# Shaping a nanobody against a Parabacteroides DUF4248 protein

The target is a DUF4248 domain-containing protein from Parabacteroides, possibly just one domain of it. The site considered here spans helical surface and neighbouring loops, including the C-terminal tail.

Target sequence: MEQKAFVIRAYGVGELAGLYNPHLSHRGAVMQLRRWINHHGILKEKLAALGYHPGIRCFTPKQVACIVEHLGEP

Starting nanobody (VHH): QVQLVESGGGLVQAGGSLRLSCAASGYIDDNAIVGWFRQAPGKEREGVAAMLIIIGRTLYADSVKGRFTISRDKGKNTVYLQMDSLKPEDTATYYCAANLSGASFREYDQWGQGTQVTVSS

Predicted structure:
């Protein structure tokens, strides 16, 4: 699958969530991304090893790369 | 153990539609990624569409966006590829593939035998 280049860098949680679900409200997009992380099966564990918890405000570049690897690019 | 079987291929005129099916013979965890790939003679195999089953997120190649739709039947162990507005360029053998762990959209560890799709002018 080909898409326009997505840049791996730090993102605010709402910033990345809005890229994944641009038609949802800010709160709705964040809730959807959290739901995806929680239900994936292995993503939550891998992100936790990289310092993730539900209260973070920003994803680090390593966390973003991990998300993209498991959920695909926005 | 999972076996993937594609069906629904055939000959269709340009502008027409086909629906491909990918039936799994064993349990597929909702964490799995199921994808469709295609290969025309003399060309490299390319990804067409993929779905991360647990969340329903889909990805499409740019060449098929707006024309192809991947979906699943929750009551059956089956993933579909609806192909509309077919073009001669879509002629290829289509393969269903799965990453059973869901660890990556780039690696697939189960493959079907393929079904031929031919789009005539």
């Amino acid at each position: 699958m080909e898409q326009k280049a997505f840049v791996i860098r730090a993102y605010g949680v709402g910033e990345l969530a809005g890229l994944y679900n641009p038609h949802l409200s800010h709160r709705g997009a964040v809730m959807q991304l959290r739901r995806w992380i929680n239900h994936h099966g292995i993503l939550k564990e891998k992100l936790a090893a990289l310092g993730y918890h539900p209260g973070i405000r920003c994803f680090t570049p390593k966390q973003v790369a991990c998300i993209v690897e498991h959920l695909g690019e926005p | 153990q999972v076996q993937l079987v594609e069906s629904g291929g055939g000959l269709v005129q340009a502008g027409g539609s086909l629906r491909l099916s990918c039936a799994a013979s064993g349990y597929i965890d909702d964490n799995a990624i199921v994808g469709w790939f295609r290969q025309a003679p003399g060309k490299e195999r390319e990804g067409v569409a993929a779905m991360l089953i647990i969340i329903g997120r889909t990805l499409y190649a740019d060449s098929v966006k707006g024309r192809f739709t991947i979906s699943r039947d929750k009551g059956k162990n089956t993933v579909y590829l609806q192909m509309d507005s077919l073009k001669p360029e879509d002629t290829a053998t289509y393969y269903c593939a799965a990453n059973l762990s869901g660890a990556s959209f780039r690696e697939y560890d189960q493959w079907g035998q393929g079904t031929q799709v031919t789009v005539s002018s």

Everything said here about structures and binding comes from computation, with nothing measured. Residues are numbered sequentially along each chain, without an antibody numbering scheme. Every replacement is in the binder, and each candidate is compared with the parent, the best design up to that point. The starting nanobody has no reliably predicted pose.

## CDR3 and its base

The first candidate has serine in place of Glu107 and phenylalanine in place of Tyr108. It comes out ahead in the prediction and becomes the parent. Neither new CDR3 residue touches the target consistently, so any benefit is probably indirect, perhaps through loop shape or the loss of a negative charge.

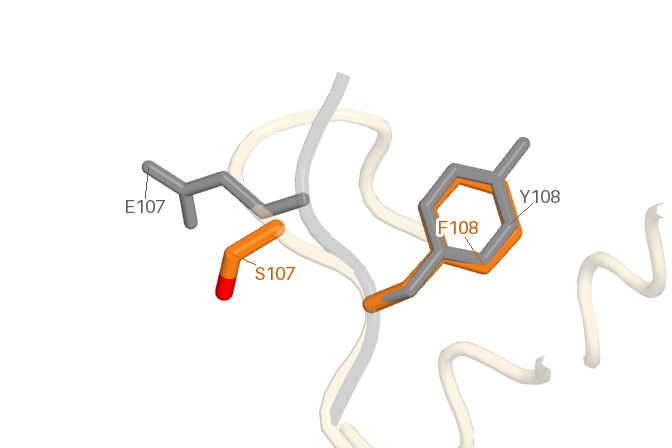
Ser107 and Phe108 replace Glu107 and Tyr108, with the old binder laid onto the new pose, old side chains gray and new ones orange; target residues, blue elsewhere, are too distant to appear. These views use one predicted model apiece and draw its polar contacts as dashes; the text goes by what most predictions agree on, which may be fewer bonds.

With lysine in place of Arg106, computed binding is essentially unchanged, and the parent stays. Arginine rests against the target's Glu69, while lysine finds no steady partner. That contact seems to contribute little in this pose.

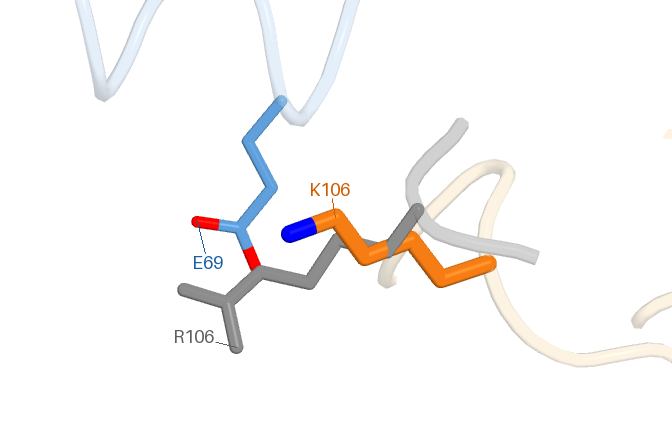
Lysine in place of Arg106, with the target's Glu69.

## CDR2 and the neighbouring loops

Next come isoleucine in place of Leu52, lysine in place of Ile55, tryptophan in place of Arg57 and leucine in place of Gly102. The modelled interface deteriorates sharply, leaving no dependable pose. In the parent, Leu52 lies against the target's Leu71, Ile55 against its Trp36, and Arg57 against its Tyr20 and Trp36 while hydrogen bonding to the Leu71 backbone. Gly102 only grazes the target's His70. Putting a charge on the aromatic patch could be costly, as could removing arginine's donors, but the effects cannot be separated.

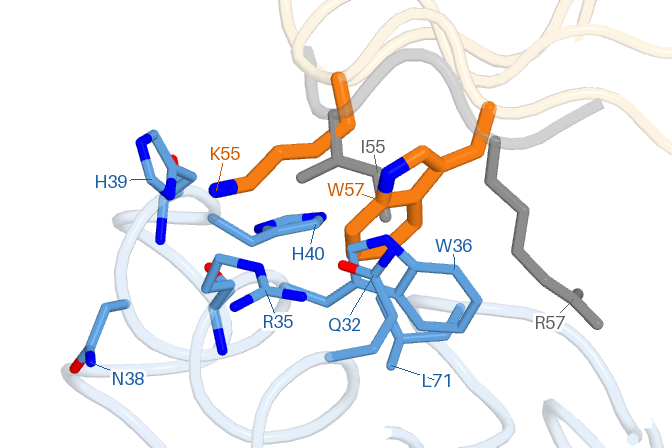
Trp57 and Lys55 replace Arg57 and Ile55, laid onto the parent's pose near target residues including Trp36, His39, His40 and Leu71.

Valine in place of Ile33, in CDR1, comes out far ahead in the prediction and is carried forward. Neither side chain contacts the target steadily, yet the pose shifts. The binder's Ile55 now reaches the target's Leu71, and Arg106 forms a salt bridge with its Glu73. Ala103 trades a backbone hydrogen bond to the target's His70 for packing against it, while Ser104 and Phe105 let go of the target's Glu69. Removing one methyl group may allow the loops to settle differently.

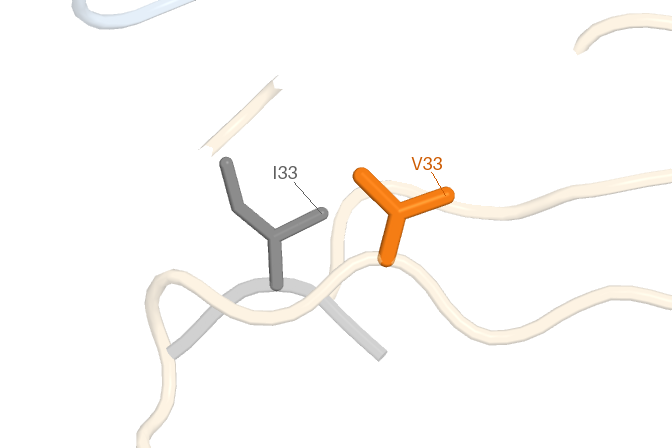
Valine in place of Ile33, with no target residue near enough to draw.

The next candidate combines serine in place of Ile54, tyrosine in place of Leu59, valine in place of Phe105 and tyrosine in place of Arg106. Computed binding goes down steeply, and the pose becomes uncertain. The parent's Ile54 covers the target's His40 and bonds through its backbone to His39. Serine offers much less nonpolar surface, and tyrosine cannot reproduce the salt bridge to the target's Glu73. Both are plausible costs, since Leu59 and Phe105 have little or no contact to lose.

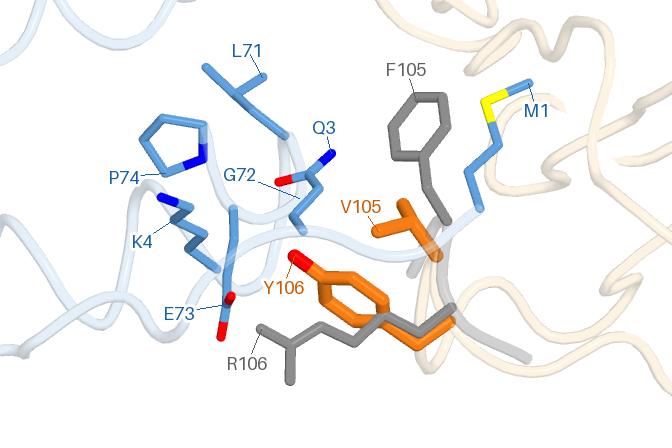
Tyr106 and Val105 replace Arg106 and Phe105, laid onto the parent's pose beside target residues including Leu71, Gly72, Glu73 and Pro74.

Another set brings leucine in place of Ile54, methionine in place of Arg57, asparagine in place of Ala103 and threonine in place of Arg106. It falls far behind in the prediction, without a reliable pose. All of these positions touch the target in the parent. Methionine cannot supply Arg57's hydrogen bonds to the backbone of the target's Leu71 and Glu73, and threonine has no charge to pair with Glu73, though neither can be singled out.

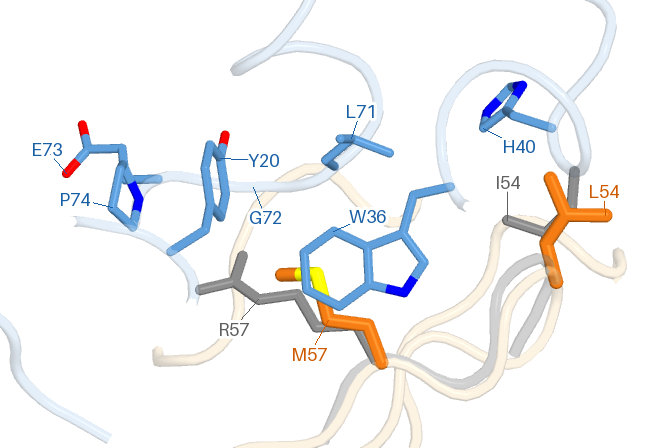
Met57 and Leu54 replace Arg57 and Ile54, laid onto the parent's pose with target residues including Tyr20, Trp36, His40 and Leu71.

## Position 57 and the aromatic patch

With glutamine in place of Arg57 as the only change, the modelled interface deteriorates badly and no trustworthy pose remains. Arginine does two jobs here, packing against the target's Tyr20 and Trp36 and donating hydrogen bonds to the backbone of its tail. Glutamine can donate too, but it is shorter and neutral, which suggests that polarity alone is insufficient.

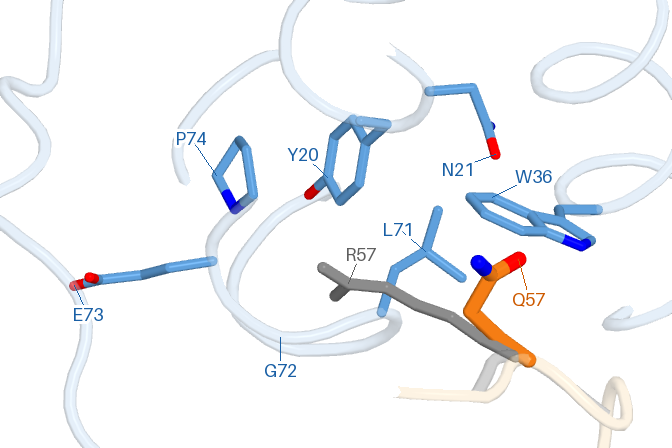
Glutamine in place of Arg57, laid onto the parent's pose near target residues including Tyr20, Trp36, Leu71 and Glu73.

Serine in place of Arg57 also sends computed binding far down, again with no settled pose. Its small hydroxyl side chain presumably can neither cover the target's aromatic rings nor reach the tail.

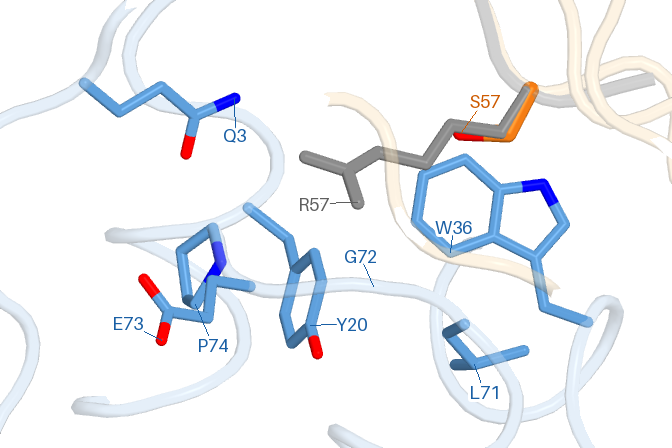
Serine in place of Arg57, laid onto the parent's pose with target residues including Tyr20, Trp36, Leu71 and Glu73.

A broader candidate has serine in place of Asn31, leucine in place of Ile55, lysine in place of Arg57 and isoleucine in place of Leu59. It comes out well behind in the prediction and cannot be placed confidently. Lysine keeps the charge but lacks arginine's flat guanidinium group, which suits both aromatic faces and backbone carbonyls. Leucine also alters the shape that Ile55 presents to the target's Trp36, His40 and Leu71, so lysine may not be solely responsible. Asn31 only brushes the target, and Leu59 has no steady contact.

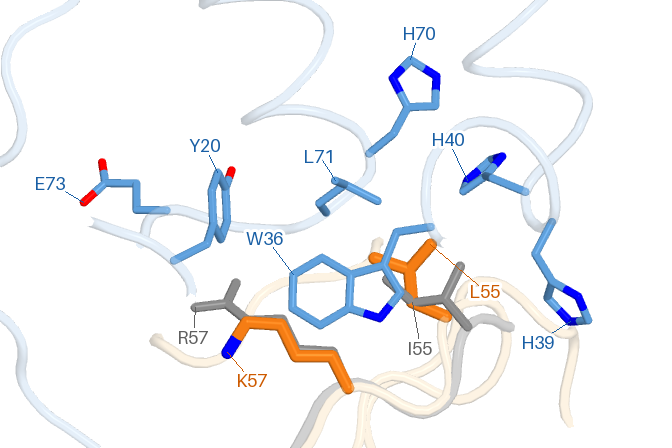
Lys57 and Leu55 replace Arg57 and Ile55, laid onto the parent's pose among target residues including Tyr20, Trp36, His40 and Leu71.

## The surface around the target's His40 and Leu71

Now take serine in place of Asp29, valine in place of Ile55, lysine in place of Arg106 and tyrosine in place of Phe108. The modelled interface improves, making this the new parent. Val55 keeps the contacts with the target's Trp36, His40 and Leu71 and adds His39. Lys106 preserves the salt bridge to the target's Glu73, and Ala103 gains a backbone-to-backbone hydrogen bond with its Gly72. Positions 29 and 108 still have no steady contact. The smaller valine may seat CDR2 more snugly, but credit belongs to the whole set.

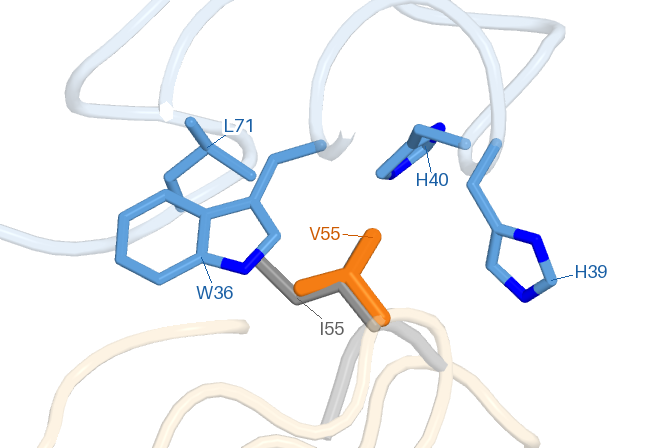
Valine in place of Ile55, with the target's Trp36, His39, His40 and Leu71.

With aspartate in place of Asn31, glycine in place of Leu52, tryptophan in place of Val55 and valine in place of Phe105, computed binding drops heavily and the pose is unresolved. Glycine removes the side chain that meets the target's Leu71, while tryptophan probably crowds the space valine occupies. Asn31 and Phe105 make only glancing contacts in the parent, so the CDR2 changes are the likelier causes.

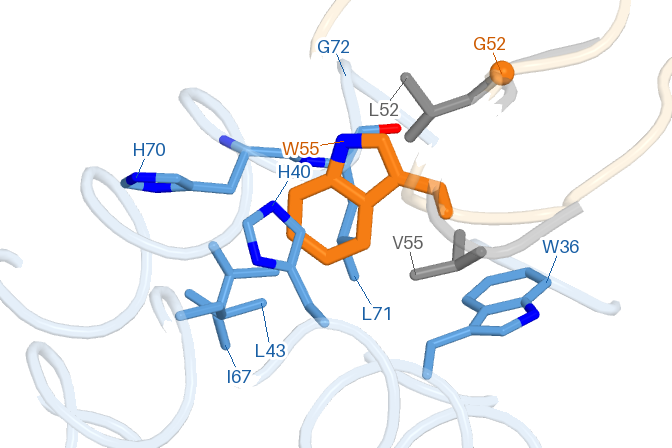
Trp55 and Gly52 replace Val55 and Leu52, laid onto the parent's pose near target residues including Trp36, His40, His70 and Leu71.

Valine in place of Ile54 together with glutamate in place of Arg57 lands far behind in the prediction, with no credible pose. Valine shortens the side chain lying on the target's His40. Glutamate is the stronger suspect, because it offers a negative charge where arginine donates hydrogen bonds to the target's backbone oxygens.

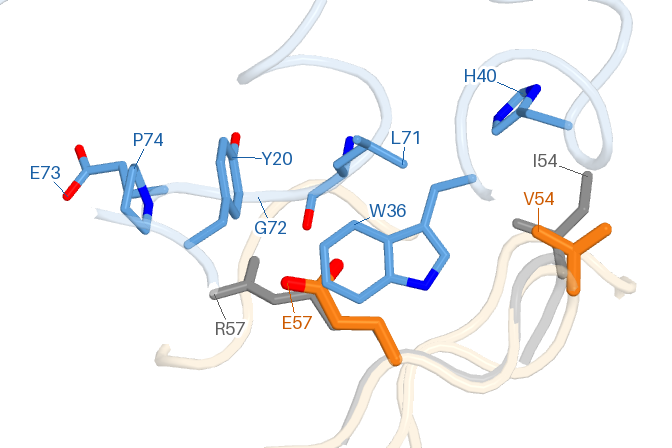
Glu57 and Val54 replace Arg57 and Ile54, laid onto the parent's pose with target residues including Tyr20, Trp36, His40 and Glu73.

## The target's His70, Leu71 and Gly72

Serine in place of Ala103 makes computed binding go down, so alanine stays. Serine retains the packing on the target's His70 and the backbone bond with Gly72, and even adds a hydrogen bond to the His70 backbone. The contacts alone do not explain the loss. Perhaps the new bond fails to repay the cost of stripping water from the hydroxyl.

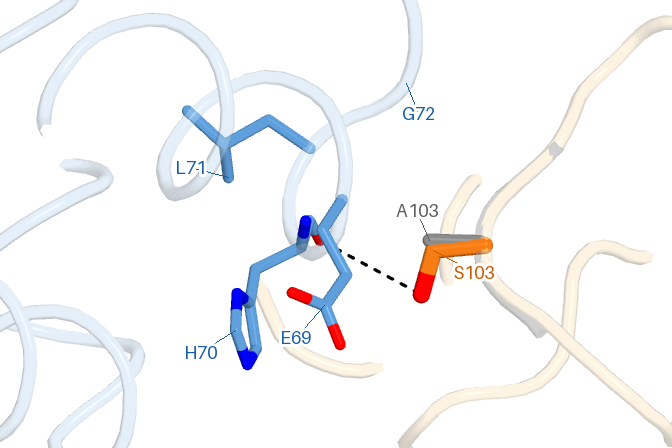
Serine in place of Ala103, with the target's Glu69, His70, Leu71 and Gly72.

The following candidate carries leucine in place of Asn31, tyrosine in place of Leu52, isoleucine in place of Val55 and serine in place of Gly102. The modelled interface deteriorates greatly as the pose shifts. Tyr52 sits on the target's Gly72 instead of Leu71, and Ile55 contacts its Tyr20, Trp36 and Leu71, leaving His39 and His40. Ile54 loses its bond to the target's His39, Arg57 exchanges Trp36 for Pro74, and Ala103's backbone bond moves from Gly72 to Glu69. Leu31 has no steady partner, and Ser102 scarcely reaches the target. The bulky tyrosine may drive this rearrangement, though it is not tested alone.

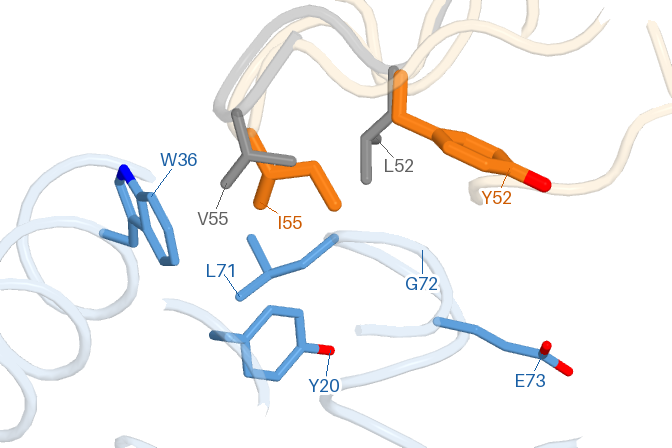
Ile55 and Tyr52 replace Val55 and Leu52, with the old binder laid onto the new pose beside target residues including Tyr20, Trp36, Leu71 and Gly72.

Isoleucine in place of Leu52, by itself, comes out far behind in the prediction. It still touches the target's Leu71, but the pose moves. Ile54 loses its hydrogen bond to the target's His39, and Ala103 loses both its His70 packing and its Gly72 bond. A new backbone bond from Ala103 to His70, plus Phe105 packing on the target's His70 and Gly72, apparently cannot compensate. The two side chains are isomers, so branching closer to the backbone seems enough to upset the fit.

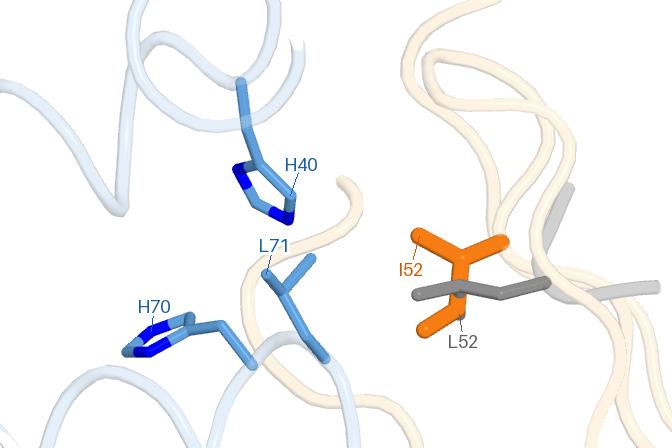
Isoleucine in place of Leu52, with the target's His40, His70 and Leu71.

With isoleucine in place of Val34, arginine in place of Leu52, serine in place of Ala103 and aspartate in place of Lys106, computed binding goes far down and no firm pose emerges. Arginine brings charge to the contact with the target's Leu71, and aspartate would be expected to repel its Glu73. Ser103 is already unfavorable alone, while Val34 has no steady target contact. Several costs may be adding up.

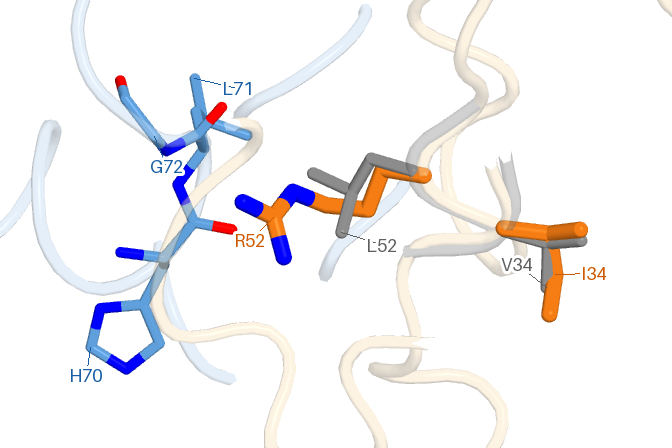
Arg52 and Ile34 replace Leu52 and Val34, laid onto the parent's pose near the target's His70, Leu71 and Gly72.

Methionine in place of Leu52 with valine in place of Ile54 makes the modelled interface deteriorate markedly. Met52 still meets the target's Leu71, and Val54 keeps both the His40 packing and the backbone bond to His39. These unchanged partners leave the result unexplained, although a more flexible methionine and a shorter valine might fit less closely.

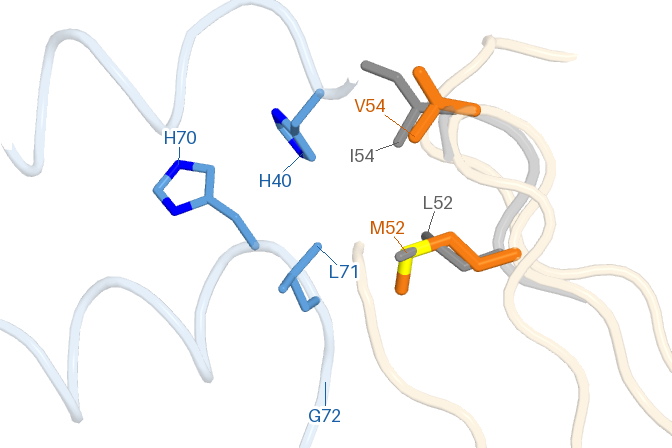
Met52 and Val54 replace Leu52 and Ile54, with the target's His40, His70, Leu71 and Gly72.

## What this target wants from a binder

The best design overall is the parent carrying Ser29, Val33, Val55, Lys106 and Ser107, with position 108 back at its original tyrosine. It comes out far ahead of the start in the prediction and has a confidently modelled interface.

Its sequence: QVQLVESGGGLVQAGGSLRLSCAASGYISDNAVVGWFRQAPGKEREGVAAMLIIVGRTLYADSVKGRFTISRDKGKNTVYLQMDSLKPEDTATYYCAANLSGASFKSYDQWGQGTQVTVSS

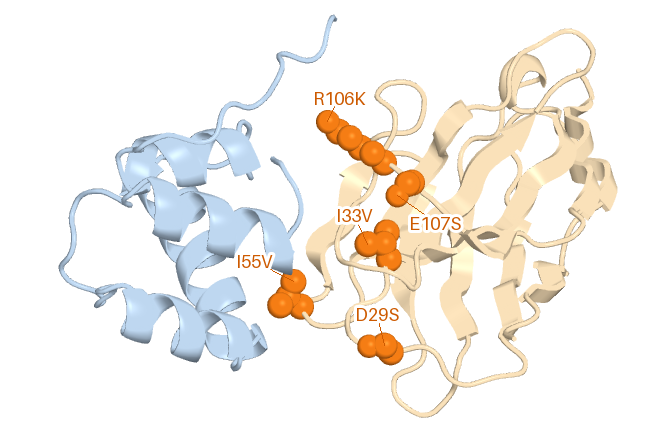
The whole final complex, with the target pale blue, the binder pale orange and side chains that differ from the start as orange spheres.

The predictions favor a closely fitted, largely aliphatic CDR2. Leu52 meets the target's Leu71, Ile54 covers its His40 and bonds through the backbone to His39, and Val55 nestles among its Trp36, His39, His40 and Leu71. Isoleucine is also workable at 55. Position 57 calls for arginine, which combines packing on the target's Tyr20 and Trp36 with hydrogen bonds to the backbone of its Leu71 and Glu73.

In CDR3, the models prefer a small nonpolar Ala103 beside the target's His70 and Gly72, and a positive lysine or arginine at 106 facing its Glu73. They also strongly favor valine over isoleucine at 33, despite its lack of direct contact.

The predictions argue against replacing Arg57, reshaping Leu52 even conservatively, or adding a hydroxyl at 103. Bulk or charge at 55, changes at 54 and loss of the positive charge at 106 also look risky, though that evidence comes only from combined replacements.